A tyrosine stands out from a β-strand of the target, a TonB C-terminal domain-containing protein from Betaproteobacteria. Around it, greasy and charged side chains share the face of a sheet, with a helix running alongside. Our 92-residue minibinder starts with its second and third helices laid against this surface.

Target sequence: MSSPPKTKEQSAETGPLNKSTSIAAAPAAAPASTQQASGGSNSWEGKILARLERFRRYPTASRIRGDEGVAYLRIKINREGQVLAAKLERSSGVPALDRAALEALERAAPLPRIPPERPDEAELLVPFEYFIN

Starting binder: METAAERFARILRRLRREYRLLRRAYRRAGRGGRGPRAERRAFRRLRRDGWDAFAEAQRAGLSTAEYFRIADLYERLLRELARLVRRRRRAA

Modelled complex:
């Protein structure tokens, strides 16, 4: 009866705040290679952001109303760039823009492949910005 | 080898510096350099600098809190540029 405490509670005890957010540095930050220190827009992360921008569309009704903001999605992808999970991590403050961000992600999938020197799954925080000049 | 804290600080400094440079250039543009094309160009430059910061933050494995501090700065700069653009339109 006392033997089960060894690993299960430790798994459950991977404290939500420190575990999920602080390890974002571990899974994304520790690629096999540090040679990816070149400019941000040429990196794999930069290619992800560039592709998402290509599929971003400002909803006409939101543009007319003057709705502005940035939606931040936390996404998990596999090696092939397929979206395994997506979560609205921070709302733009406008539900229509948040919805537009999720729709843009769907249109943009599959995303650029994860480079071979990285793990076969990645978790990213990505912005979808909606601003009128 | 740069620590996460040093990289975070460097990303913030670069984003602030690049904005000051783009703002100065936009303000000094003559009458022909202040139209809708110049406005779109200024926003494209700020967006590129912000995307570079986000991509670097992801590569560096910065915490979610650090990421959103960079995001907060970026959003403030977008709003500042928007206000500057609107003010220049009315003054023209």

All the structures and outcomes here are computed predictions rather than measurements. Each mutant of the binder is compared with the parent sequence, meaning the best design so far.

## Mutant 1: R59Y, T64S, R79F

Q: Do R59Y, T64S and R79F improve recognition of the target?

A: No, predicted recognition worsens. On binder helix 2, R59 hydrogen-bonds to target S43 and leans on target E45, whereas tyrosine only brushes the surface. On helix 3, S64 keeps the bond to target R74 and F79 stays against target F131. That makes position 59 the likeliest culprit, and the parent sequence stands.

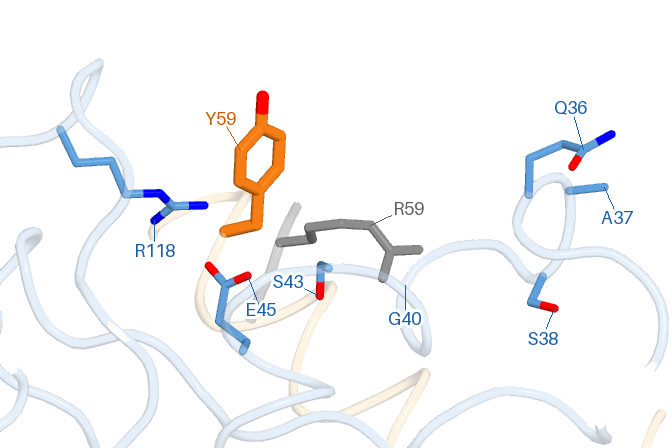
R59Y near target S43, E45 and R118, with the old side chain gray, the new one orange and target residues blue. Only one of the repeated predictions is pictured each time, with dashes for its possible hydrogen bonds; the text counts only contacts that most of the models share.

## Mutant 2: A60L, A71S, L78I

Q: Is the A60L, A71S, L78I mutant a stronger binder than the parent sequence?

A: No, it is predicted to be much weaker. Binder position 60 stays off the target, while S71 and I78 still meet target Y72 and F131, respectively. The binder shifts, though, and its E75 stops resting against target Y72. A polar serine may sit poorly beside that ring.

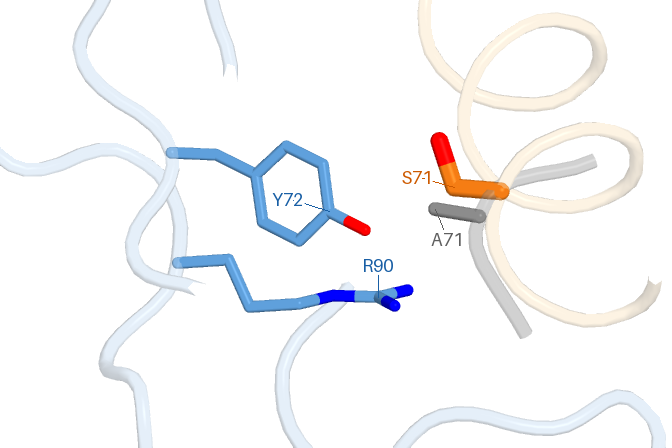
A71S beside target Y72 and R90.

## Mutant 3: S63T, T64K

Q: How does the S63T, T64K mutant bind compared with the parent sequence?

A: More weakly, in the prediction. Binder loop position 63 makes no lasting contact either way. K64 trades threonine's hydrogen bond to target R74 for a salt bridge to target E89. As the binder moves, its W51 loses a bond to target E129 and its Y67 leaves target Y72, which may outweigh the new charge pair.

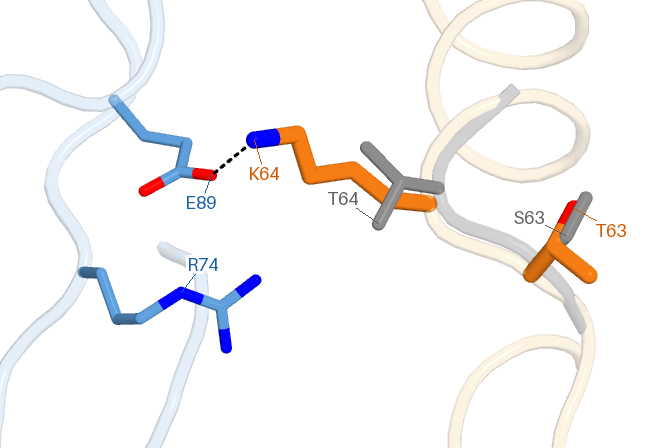
T64K and S63T near target R74 and E89, with the old binder overlaid on the new pose.

## Mutant 4: Q58I, F68E, R79K

Q: Are Q58I, F68E and R79K together a gain, a loss or neutral for binding?

A: A large predicted loss. Binder F68 lies across target Y72, E89, R90 and L125, and glutamate swaps that broad cover for a backbone hydrogen bond with R90. Binder I58 stays near target L125, but K79 lets go of target F131. Stripping a ring from the sheet plausibly contributes.

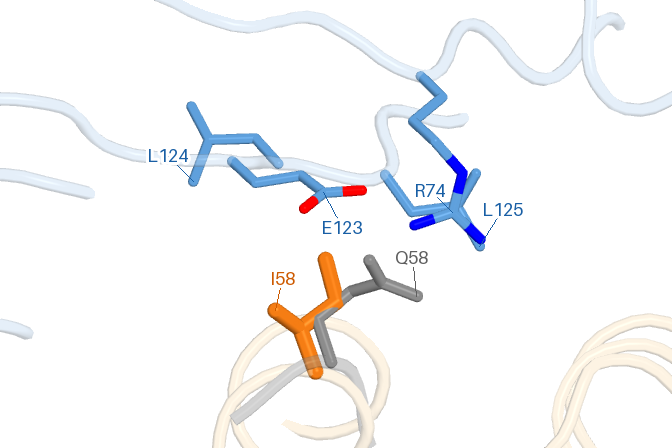
Q58I near target E123, L124 and L125, with the old binder overlaid on the new pose.

## Mutant 5: R7K, A55V

Q: Should R7K and A55V be avoided?

A: No, they boost predicted binding. Binder position 7, on helix 1, has no stable contact. On helix 2, V55 meets target E45 as alanine does, and its extra bulk may improve the fit. Nearby, binder Q58 gains a hydrogen bond to the backbone of target L125, although binder R59 nears the like-charged target R118. Both edits enter the parent sequence.

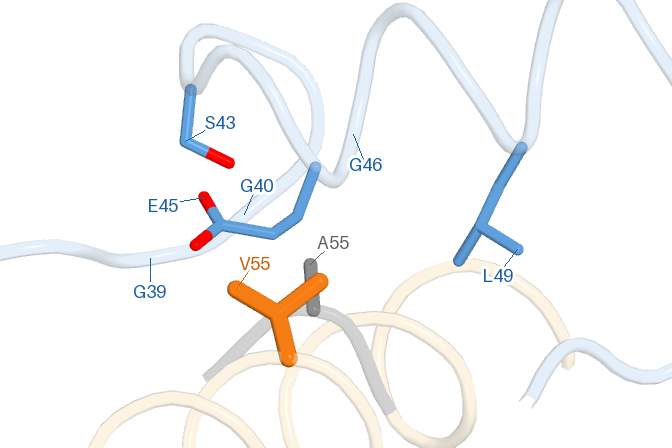
A55V beside target E45, G46 and L49.

## Mutant 6: Q58M, E75Y

Q: Do Q58M and E75Y improve recognition of the target?

A: No, predicted recognition worsens sharply. Binder E75, on helix 3, hydrogen-bonds to target Y72 and pairs with target R90. Tyrosine gives up these links and turns toward target P127, E129 and F131. Binder M58 reaches target L49 but drops the backbone bond to target L125. The new contacts seem a poor trade for well-placed polar ones.

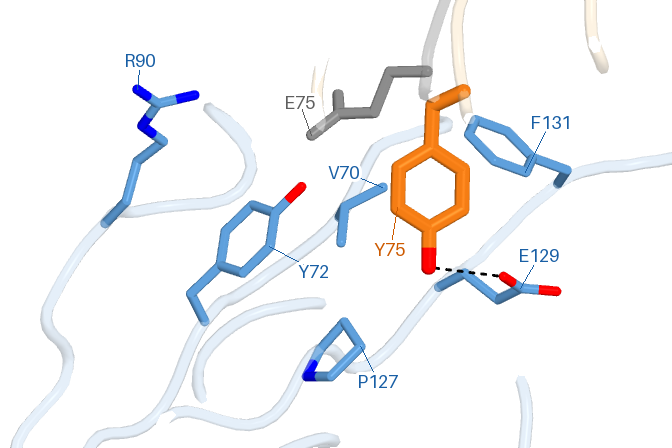
E75Y among target V70, Y72, R90, P127, E129 and F131.

## Mutant 7: F43Y, T64Y, D72G

Q: Is the F43Y, T64Y, D72G mutant a stronger binder than the parent sequence?

A: No, it is modelled as far weaker. The new tyrosines preserve the old contacts, Y43 with target N133 and Y64 with target R74. D72G, however, removes a salt bridge to target R90, and flexible glycine may also loosen binder helix 3.

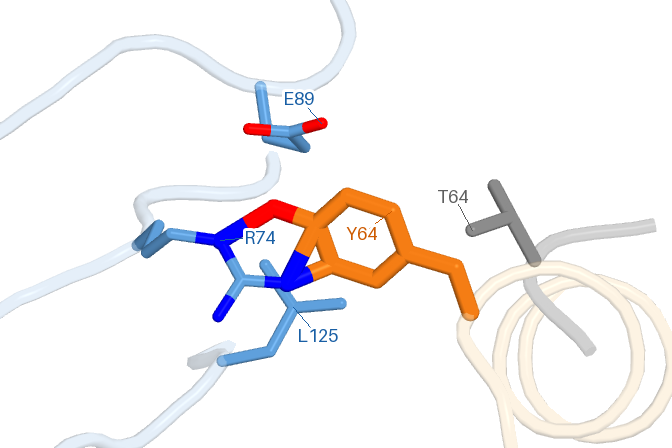
T64Y near target R74, E89 and L125.

## Mutant 8: D52H, A71M, E75L

Q: How does binding change with D52H, A71M and E75L?

A: It is expected to be much weaker. Binder L75 touches target V70 and F131 but cannot supply glutamate's polar links to target Y72 and R90. D52H loses a bond to the backbone of target G40, while A71M extends to target P127. Again, added grease apparently fails to replace specific bonds.

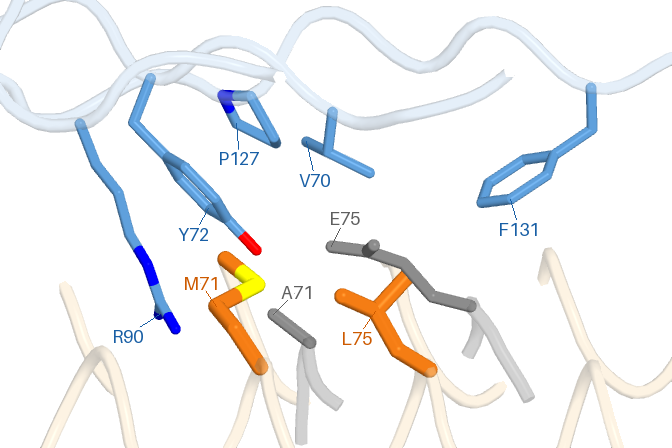
E75L and A71M near target V70, Y72, R90, P127 and F131.

## Mutant 9: F43H, W51M, D72Q

Q: Is the F43H, W51M, D72Q mutant a gain, a loss or neutral?

A: A predicted loss. Binder W51 rests on L49, A50 and E53 of the target helix and bonds to target E129. Methionine contacts target L49 and P127 without that bond. Binder H43 stays on target N133, but with D72Q, neither binder position 72 nor 75 forms a salt bridge with target R90. Either region could explain the drop.

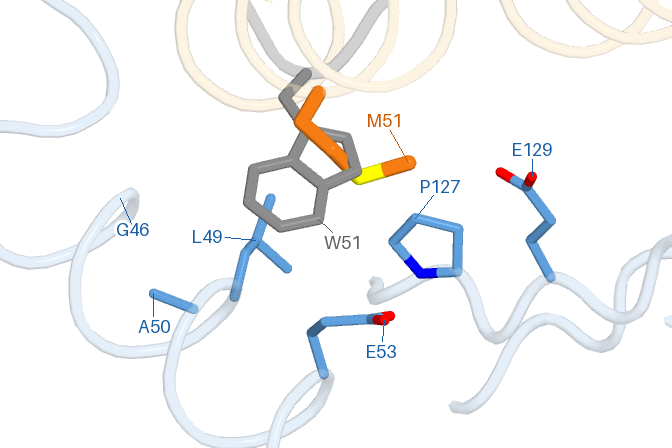
W51M among target L49, A50, E53, P127 and E129.

## Mutant 10: W51H, Y74K

Q: Should W51H and Y74K be avoided?

A: As a pair, yes: predicted binding drops steeply. The smaller H51 holds on to target L49 alone. Binder Y74 both lies against target E129 and hydrogen-bonds to it, and lysine substitutes a salt bridge. Matching that charge seems insufficient to make up for the large rings.

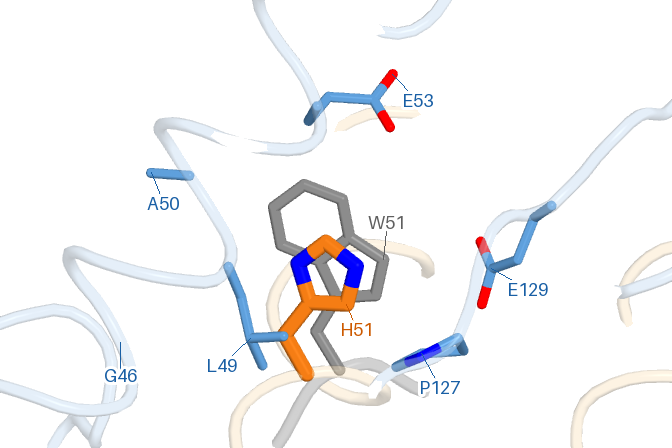
W51H near target L49, A50, E53 and E129.

## Mutant 11: W51F, Y67L, E75R

Q: Do W51F, Y67L and E75R improve recognition of the target?

A: No, computed recognition is far worse. Binder F51 settles on target G46 and L49. Y67L loses contact with target Y72 and a bond to the backbone of target L125. E75R puts a positive charge where an acid paired with target R90, and also loses the bond to target Y72. The charge reversal is a natural suspect, though it is not isolated.

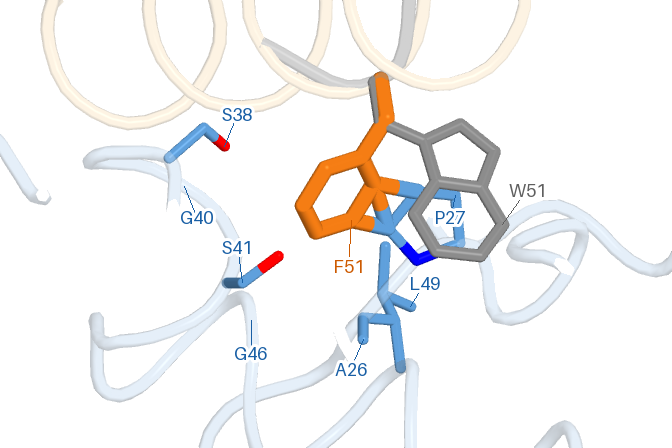
W51F near target S41, G46 and L49, with the old binder overlaid on the new pose.

## Mutant 12: Y67L, F68R, R89S

Q: Is the Y67L, F68R, R89S mutant a stronger binder than the parent sequence?

A: No, it is predicted to be about equivalent. Binder L67 and R68 only graze the sheet that the rings covered, and R89S loses a faint touch on target N133. The shifted binder picks up contacts with target F131, S41 and E45 but sheds others, so the contacts do not readily explain the tie. The parent sequence stays.

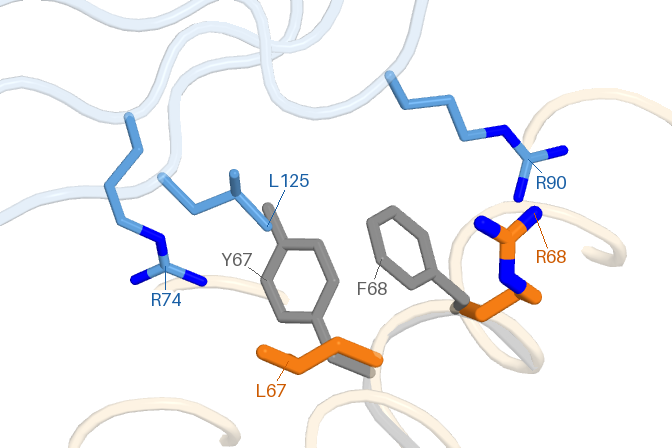
Y67L and F68R near target R74, R90 and L125, with the old binder overlaid on the new pose.

## Mutant 13: D52S, R59E, Y74G

Q: How does the D52S, R59E, Y74G mutant compare with the parent sequence?

A: It is predicted to bind much more weakly. The edited positions lose their respective partners, target G40, E45 and E129, and the binder docks differently. R59E replaces a salt bridge to target E45 with a charge likely to repel it, while Y74G removes a whole side chain from helix 3.

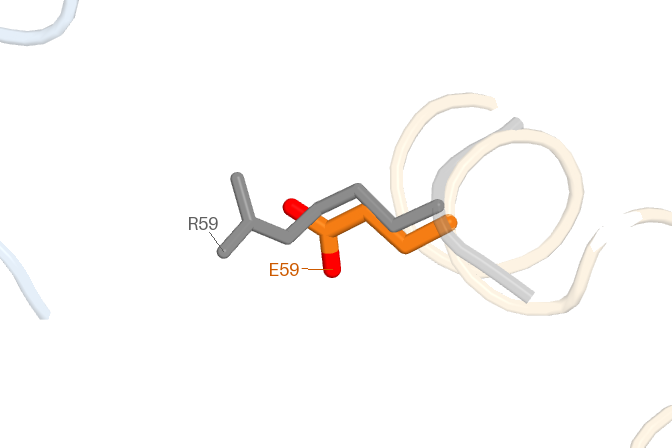
R59E, with the old binder overlaid on the new pose and no target residue close enough to draw.

## Mutant 14: W51F, R59K, R88T

Q: Are W51F, R59K and R88T together a gain, a loss or neutral?

A: A predicted gain. Binder F51 gives up target E53 and E129 and nestles against target S41, G46, L49 and A50. Binder K59 lies along target S43 and E45 without arginine's salt bridge, and position 88 remains out of contact. Binder V55 moves onto target G40 and G46, so a closer fit over these glycines may be the benefit. All three edits join the parent sequence. W51F also appears in mutant 11, a reminder that an edit's company matters.

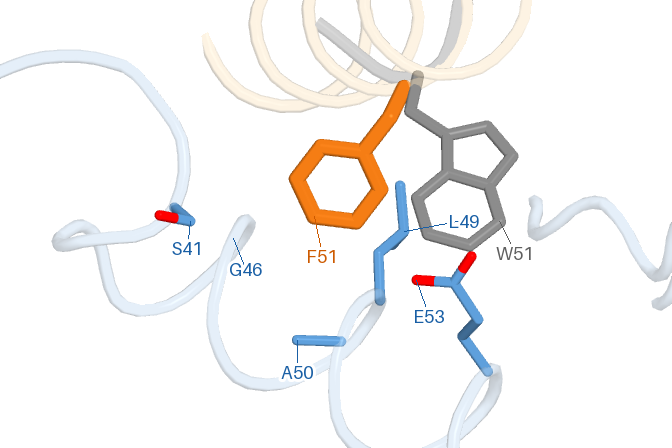
W51F among target S41, G46, L49, A50 and E53, with the old binder overlaid on the new pose.

## Mutant 15: R47W, E75I

Q: Should R47W and E75I be avoided?

A: Together, yes: modelled binding falls a long way. Position 47, on binder helix 2, only skims the target with either side chain. Binder I75 keeps target V70 but loses target Y72 and R90, which points toward the missing glutamate as the main cost.

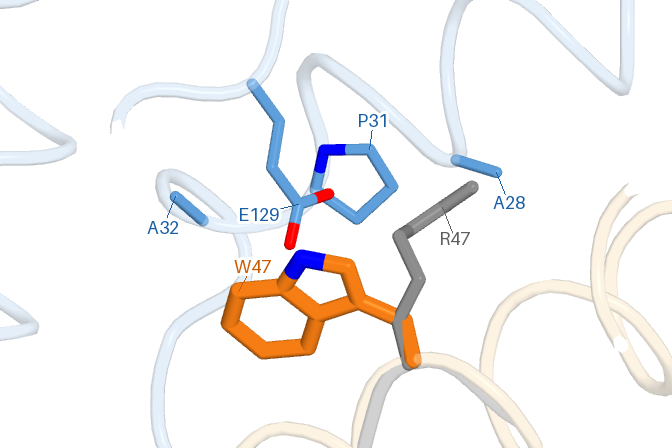
R47W near target P31 and E129, with the old binder overlaid on the new pose.

## Mutant 16: F51I, F68Y, L78G

Q: Do F51I, F68Y and L78G improve recognition of the target?

A: No, predicted recognition is much poorer. Binder I51 meets target L49 and P127 but leaves S41, G46 and A50. Binder Y68 retains only target R90, and G78 hardly reaches target F131. Packing thins on both binder helices, so the damage may be shared.

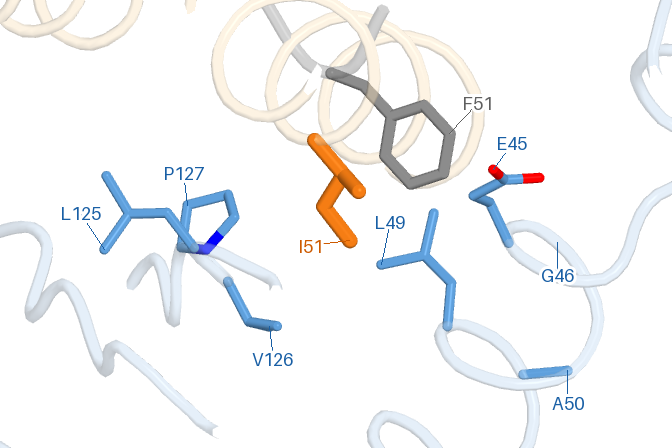
F51I near target G46, L49, A50 and P127.

## Mutant 17: F51A, K59R, L78K

Q: Is the F51A, K59R, L78K mutant a stronger binder than the parent sequence?

A: No, the prediction is roughly level. Binder A51 has just a glancing contact with target L49. Perhaps in compensation, R59 restores the salt bridge to target E45, and binder D52 and Q58 gain bonds to the target backbone. Binder K78 still lies on target F131, presumably using its hydrocarbon stem. These edits are not carried forward.

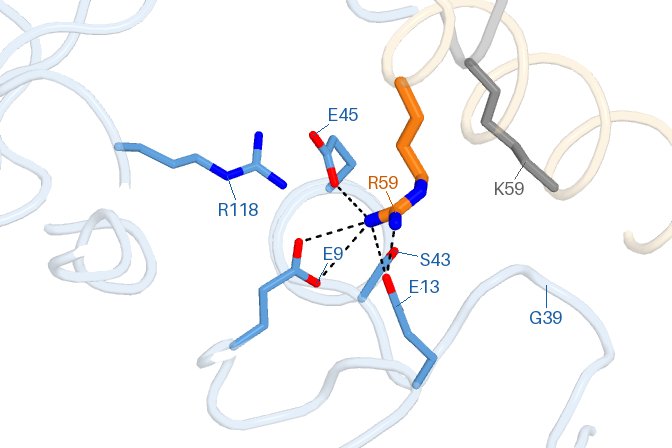
K59R near target S43, E45 and R118.

## Mutant 18: Q58N, K59M

Q: How does the Q58N, K59M mutant bind compared with the parent sequence?

A: About equally well, by prediction. Binder N58 keeps an amide and its bond to the backbone of target L125. Binder M59 follows lysine's path along target S43 and E45, suggesting that a long, flexible chain can serve here without a charge. The parent sequence is unchanged.

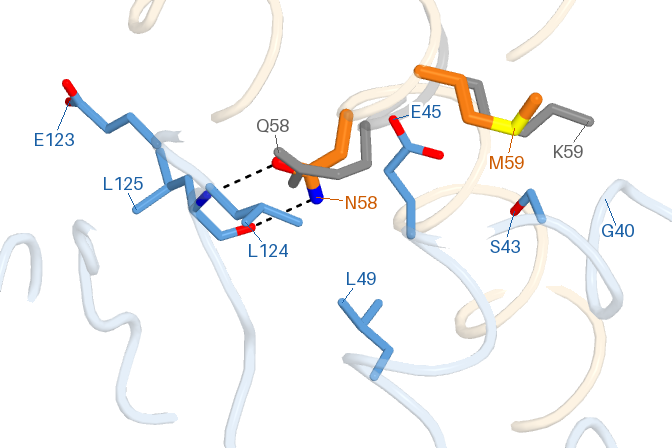
Q58N and K59M near target S43, E45, L124 and L125.

## Mutant 19: F51Y, F54M, F68G

Q: Is the F51Y, F54M, F68G mutant a gain, a loss or neutral?

A: A large computed loss. The binder takes a different pose, with its Y51 on target E45, L49 and P127, and its M54 still on target Y72 and P127. F68G nearly empties that position's patch of sheet. Since arginine is tolerated there in mutant 12, glycine's flexibility or the other edits may matter as much as the missing ring.

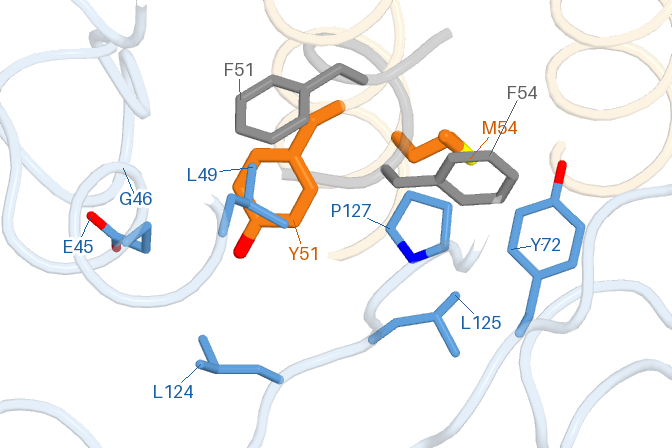
F51Y and F54M near target E45, L49, Y72 and P127.

## What this target wants

The best design is mutant 14, carrying R7K, W51F, A55V, R59K and R88T. Its interface is modelled with confidence, and it is predicted to bind far better than the start.

Final binder: METAAEKFARILRRLRREYRLLRRAYRRAGRGGRGPRAERRAFRRLRRDGFDAFVEAQKAGLSTAEYFRIADLYERLLRELARLVRRTRRAA

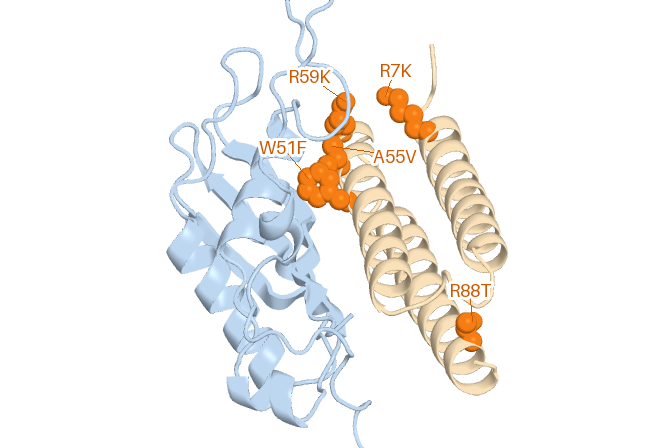
The final complex, with the target pale blue, the binder pale orange and side chains that differ from the start as orange spheres.

On binder helix 3, the predictions favor keeping the polar network: E75 for target Y72 and R90, D72 for target R90, Y74 for target E129 and T64 for target R74, with a small A71 against target Y72. Every mutant that changes one of these fares worse, with the most repeated large losses at E75, although no edit is tested alone. Binder Y67 and F68 cover the sheet, yet prove replaceable in one combination. At position 78, leucine or lysine suits target F131.

On binder helix 2, the predictions favor a close hydrophobic fit, with F51 and V55 around target G46 and F54 on target Y72 and P127. The ring at 51 is not indispensable, since an alanine mutant holds level alongside other edits. Position 58 does best with an amide that bonds to the backbone of target L125, and position 59 with lysine, arginine or methionine along target E45.

The changes to avoid, by these predictions, are removing the acids that face target R90, placing an acid beside target E45, trading well-placed hydrogen bonds for greasy bulk, and putting glycine into the binding face of helix 3.